A lone tryptophan shares a largely helical patch with leucines, histidines and glutamates on the target, a transglutaminase-like domain-containing protein from Chromatiaceae. The binder was a 115-residue nanobody.

Target: MRLLLAAEPLIEVDSEQIQHIAMLLKEANPMATASAINDWVSNHLQYSGYRRNAIGALAALNHRQGDCTEFAHLFIALARAADLPARTMAGYVLGPTQRPSAAGLHNWAEVLVHARWLIADPQHRLLGDGDGRYLATRRLGVVPEAPWPSEAVRFWVEGDGVSVRMR

Starting nanobody: EVQLVESGGGLVQTGDSLRLSCAASGSWSYYKRLAWFRQAPGKQRELVARVTSSGSINYADFAKVRFTISRDTAKQTVYLQMSSLRPEDTAVYYCAVAAGTDFYWGQGTQVTVSS

In silico complex, binder last:
Amino acid sequence: MRLLLAAEPLIEVDSEQIQHIAMLLKEANPMATASAINDWVSNHLQYSGYRRNAIGALAALNHRQGDCTEFAHLFIALARAADLPARTMAGYVLGPTQRPSAAGLHNWAEVLVHARWLIADPQHRLLGDGDGRYLATRRLGVVPEAPWPSEAVRFWVEGDGVSVRMR
Amino acid sequence: EVQLVESGGGLVQTGDSLRLSCAASGSWSYYKRLAWFRQAPGKQRELVARVTSSGSINYADFAKVRFTISRDTAKQTVYLQMSSLRPEDTAVYYCAVAAGTDFYWGQGTQVTVSS
Repeated sequence: MRLLLAAEPLIEVDSEQIQHIAMLLKEANPMATASAINDWVSNHLQYSGYRRNAIGALAALNHRQGDCTEFAHLFIALARAADLPARTMAGYVLGPTQRPSAAGLHNWAEVLVHARWLIADPQHRLLGDGDGRYLATRRLGVVPEAPWPSEAVRFWVEGDGVSVRMR
Repeated sequence: EVQLVESGGGLVQTGDSLRLSCAASGSWSYYKRLAWFRQAPGKQRELVARVTSSGSINYADFAKVRFTISRDTAKQTVYLQMSSLRPEDTAVYYCAVAAGTDFYWGQGTQVTVSS
């Protein structure tokens, strides 16, 4: 759990700017804090199109733009600085067809609130259960085992195909 | 555009009290999150006290007993009442607000507590 509160490459939790913003956004309870951070990041950053190389939370903060990775990293940096465990997720956001496609490839955050891993996707202005549309393929960055349930759908390959299961 | 101006700092003795003020330009209706931070020499700025969006007040552990944050909406001013000051309270004190997508600091006011 401590590792999900710590700085890591491109998630500059210890930056003075990140710390100060997080402290001002922090609320009396974890859900309100996560919501404040998600809304703030959603309104602070503009989507800049796909980036081959991530630039990190602090650069995204200063440039006011990024792709899905920068939105997720800035959320995670602020959440960790506000004492909310958070982690980077990669996978698909399903469209109306409910089928994964290359167009649905996405990075987002998960944040631990009241013993549950919620989906935090500030690019899409979403915090919560994701309506079953988030299909996680892997965790990125530091990934200690965490016992708490997650709202993202997980899957594995089974037999000839892919099976999807709610956790 | 928000401008914040802190005042009330100075040189005082251990055990003294000071009241810091922070005046803000613009409309206070945007300023739902207000805070005092401080920065001692060679250290990062640290939270002293804050008012959350719901109006709840939180204090850093070192401030819980000795410091009180308050505000006067009519004067658009936030205060930090500091009592029983100690040499370790020596710092530049900053007022901060989060308004919309922007984050604003004042210029800071120096508090020096001699032993």

Every structure and effect on binding described here came from computation, and none was measured. Residues are numbered sequentially along each chain, without an antibody numbering scheme. The starting design, which the model could not place confidently on the target, served as the current lead at the outset.

The first round, S56→R in the binder's CDR2, was predicted to be deleterious. Neither version had a reliable pose, so no contact could account for the difference.

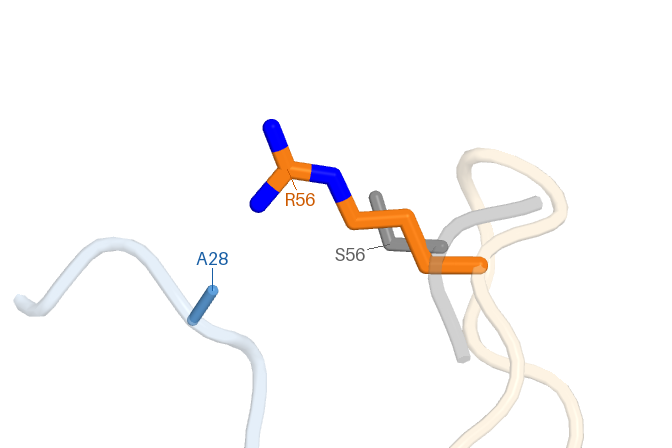
S56→R near target A28, with the old side chain gray, the new one orange and target residues blue. Each close-up shows one of several predicted models, with close polar atoms joined by dashes; the text goes by what most predictions agree on, which may be fewer bonds.

A35→M in CDR1 was expected to reduce affinity. The longer hydrophobic side chain left the placement just as uncertain.

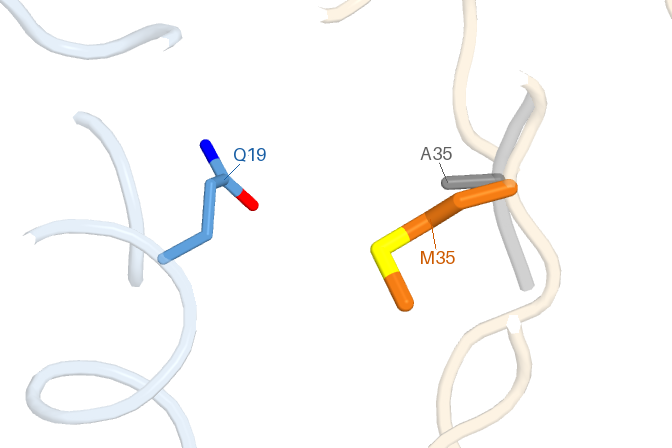
A35→M near target Q19, with the old binder laid onto the new pose.

Pairing R33→M in CDR1 with R50→W in CDR2 gave a predicted loss. Two positive charges gave way to hydrophobic groups, but no trustworthy interface emerged to explain the result.

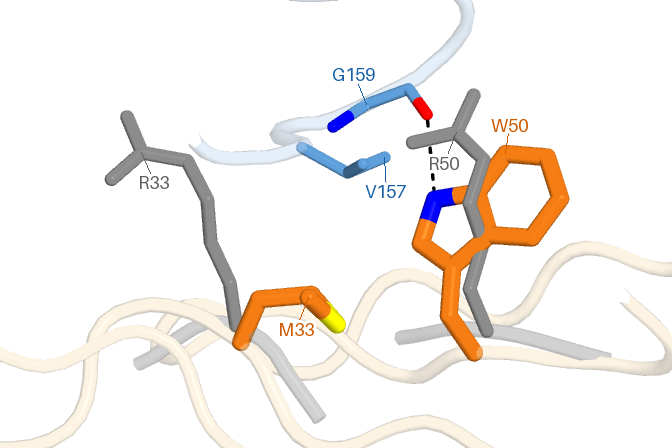
R50→W and R33→M near target V157 and G159, with the old binder laid onto the new pose.

With R50→Y alone, the nanobody was less likely to bind, by the model. Its position remained unresolved, and the starting sequence stayed the current lead.

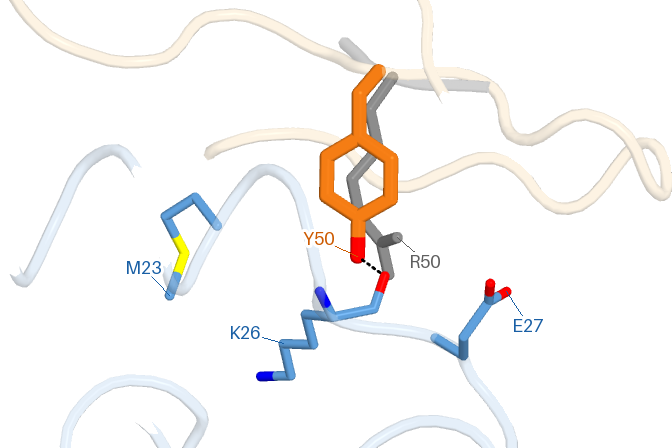
R50→Y with target M23, K26 and E27.

S56→N in CDR2, together with A98→M in CDR3, brought a large predicted gain. A defined pose appeared, with binder M98 nestled against target I21, L24, L25 and W40, while N56 only grazed target A28. A flexible methionine can fill a hydrophobic patch beyond alanine's reach, which suggests that M98 mattered more, although neither mutation was tested alone. Both were carried forward.

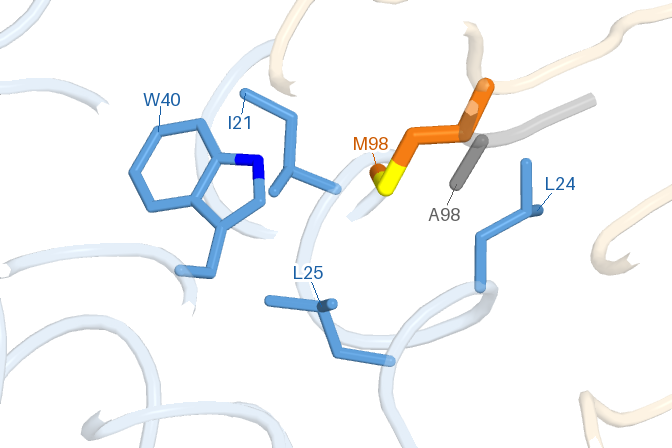
A98→M with target I21, L24, L25 and W40.

G100→R in CDR3 was predicted to be neutral. Where glycine had brushed target W40, arginine lay against target N43 and hydrogen-bonded to it, but also approached the like charge of target R125. Binder T101 lost its backbone hydrogen bond to W40, and other contacts rearranged. Gains and costs may have cancelled, and glycine was kept.

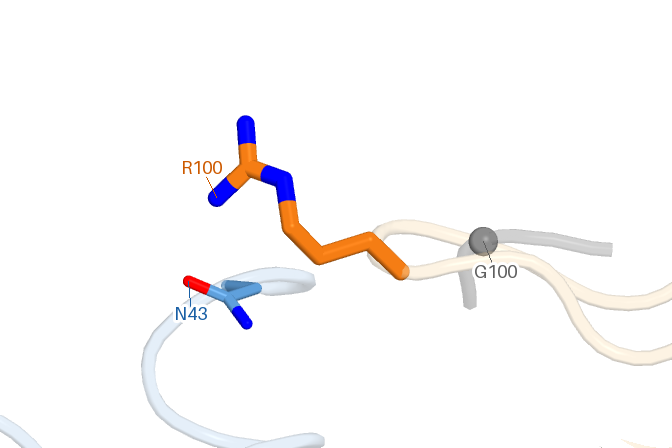
G100→R with target N43.

The combination of A35→L and S54→D was expected to reduce affinity. Binder L35 made no more of target L24 than alanine had, and D54 lost serine's faint contact with target E27, perhaps through charge repulsion. The pose shifted, giving binder R50 a salt bridge to E27 and adding some packing, but costing binder R33 its hold on target L24 and L25. The two mutations' effects could not be separated.

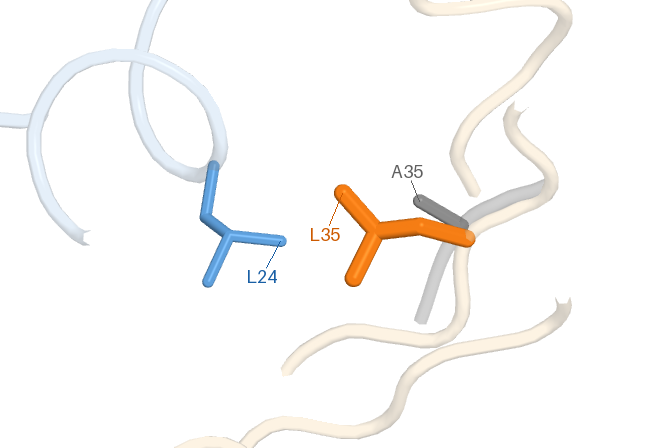
A35→L with target L24, with the old binder laid onto the new pose.

T101→Y in CDR3 left predicted affinity about the same. Threonine had rested on target W40, N43 and H44, hydrogen-bonding to H44 and, through its backbone, to W40. Tyrosine kept the packing on W40 and N43, reached target D39 with a hydrogen bond, and made its backbone bond to H44 instead. This looked like an even exchange, and threonine stayed.

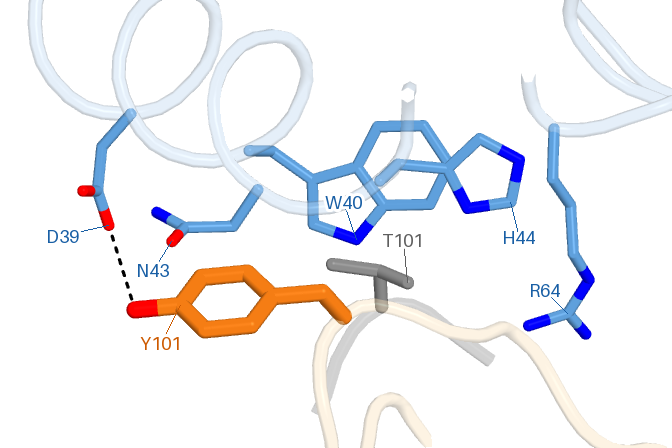
T101→Y with target D39, W40, N43, H44 and R64.

N58→R in CDR2 was predicted to be beneficial. Asparagine had made no lasting contact, whereas arginine stretched along target K26 and E27 and hydrogen-bonded to the backbone of M23. Binder R50 moved a hydrogen bond from that backbone to L24's, binder L47 settled on M23, and binder S53 lost its bond to E27. Arginine's reach and hydrogen-bond donors plausibly suited the carbonyls at this helix end. The mutation joined the current lead.

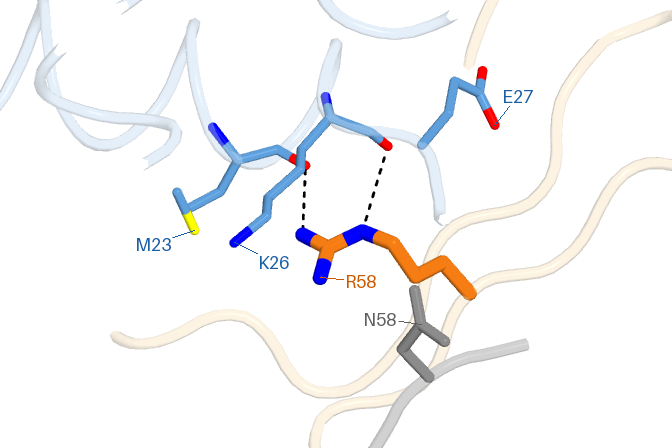
N58→R with target M23, K26 and E27.

R50→F produced a predicted loss. Arginine had hydrogen-bonded to the backbones of target L24 and K26, formed a salt bridge with E27 and leaned on L24. Phenylalanine retained only the packing, and binder Q44 also parted from target E16. Hydrophobic bulk apparently could not replace the polar network.

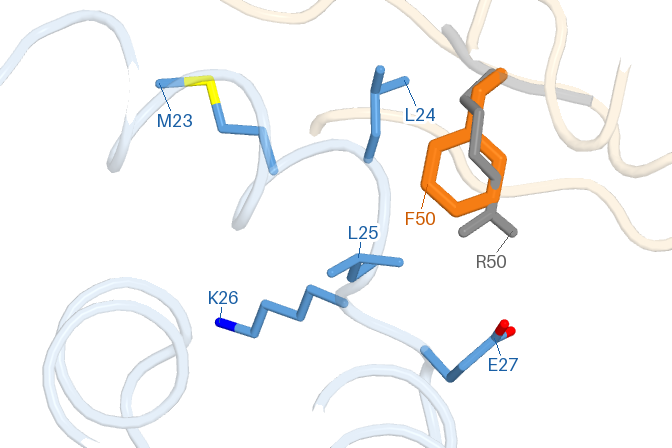
R50→F with target M23, L24, L25, K26 and E27.

For D102→N in CDR3, the model found essentially no change in affinity. The salt bridge to target R64 became a hydrogen bond, suggesting that a neutral polar partner was enough. Aspartate was retained.

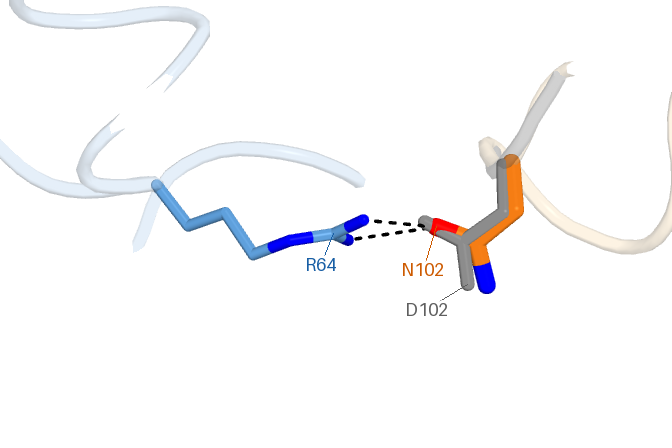
D102→N with target R64.

R58→I made the nanobody less likely to bind, by the model. Isoleucine, short and unable to hydrogen-bond through its side chain, gave up arginine's contacts with target M23, K26 and E27. Binder R50 returned to the M23 backbone and lost its salt bridge to E27, so R58 may also have helped to position its neighbour.

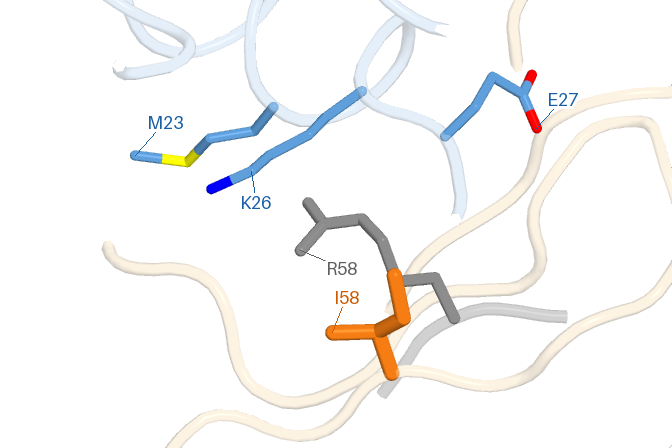
R58→I with target M23, K26 and E27.

F103→L in CDR3 was expected to enhance affinity. Both side chains sat against target H20 and L24, so the contacts did not explain the difference, though the smaller leucine may have fitted more comfortably. It was adopted into the current lead.

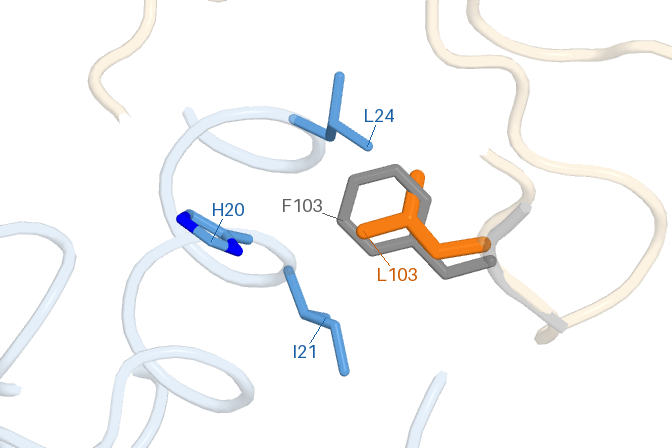
F103→L with target H20, I21 and L24.

D102→Q was predicted to be neutral. Like asparagine, glutamine replaced the salt bridge to target R64 with a hydrogen bond. The position seemed tolerant of both lost charge and added length, and aspartate again stayed.

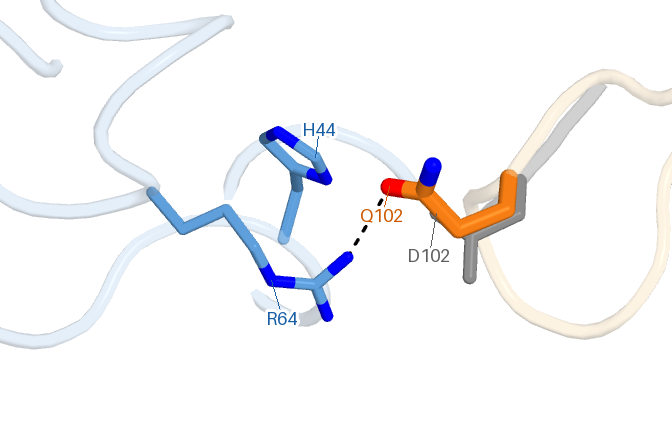
D102→Q with target H44 and R64.

R50→K, combined with the reversion L103→F, was predicted to be deleterious. Lysine hydrogen-bonded to the backbones of target M23 and K26 but lacked arginine's contacts with L24 and E27. Binder R58 lost its grip on M23 and K26, while binder S53 regained E27 and F103 added target I21. Phenylalanine had already fared worse than leucine, so the loss could not be assigned to lysine alone.

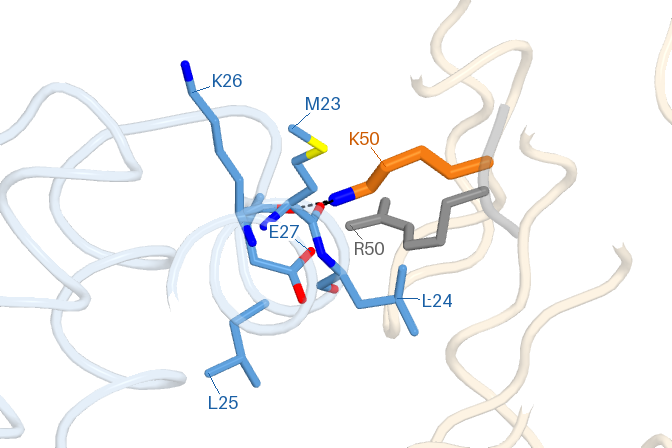
R50→K with target M23, L24, L25, K26 and E27.

R50→E with N56→R gave a large predicted loss. Glutamate still touched target L24 but forfeited both backbone hydrogen bonds and the salt bridge, and binder R33 and R45 each lost a contact. Position 56 only skimmed target E27, before and after. An acid facing carbonyls and E27 was the likelier cause, although R56 had also been unfavorable in the starting design.

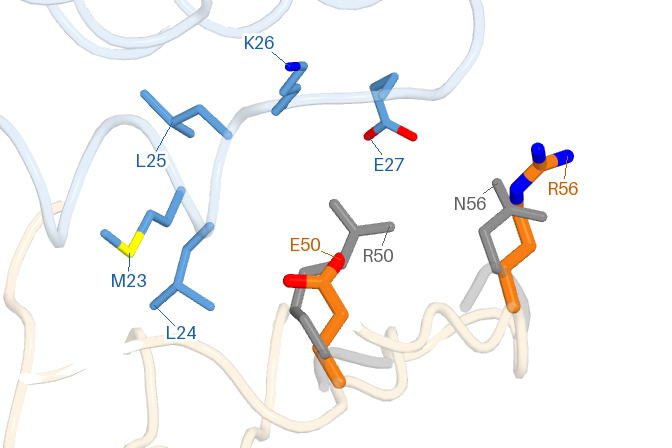
R50→E and N56→R with target M23, L24, L25, K26 and E27.

The best design overall carried S56→N, A98→M, N58→R and F103→L. It had a confidently modelled interface and was predicted to be far more likely to bind than the start.

Final nanobody: EVQLVESGGGLVQTGDSLRLSCAASGSWSYYKRLAWFRQAPGKQRELVARVTSSGNIRYADFAKVRFTISRDTAKQTVYLQMSSLRPEDTAVYYCAVMAGTDLYWGQGTQVTVSS

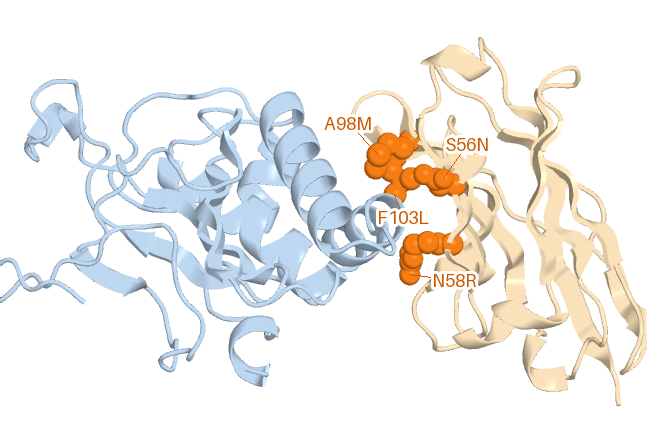
The final complex, with the target pale blue, the binder pale orange and side chains that differ from the start as orange spheres.

The predictions favored a binder that covered the target's hydrophobic patch and hydrogen-bonded around its rim. At the centre, binder M98 lay on target L24, L25 and W40, and leucine was preferred to phenylalanine at 103, against H20 and L24. Binder framework residues F37, R45 and W105 also met H20, and L47 covered M23, though none of these was varied.

At the helix end, the model favored long, positive hydrogen-bond donors. Binder R33, R50 and R58 engaged the target backbone at M23, L24 and K26, and the first two paired with E27. On the other side, binder T101 met target W40, N43 and H44, with tyrosine a comparable alternative, while aspartate, asparagine or glutamine at 102 served target R64 about equally.

The predictions argued against aromatic replacements for R50, isoleucine at 58 and arginine at 56, and found no advantage in enlarging position 35 or 100. Acidic side chains near target E27 also looked best avoided, although that evidence came only from paired mutations.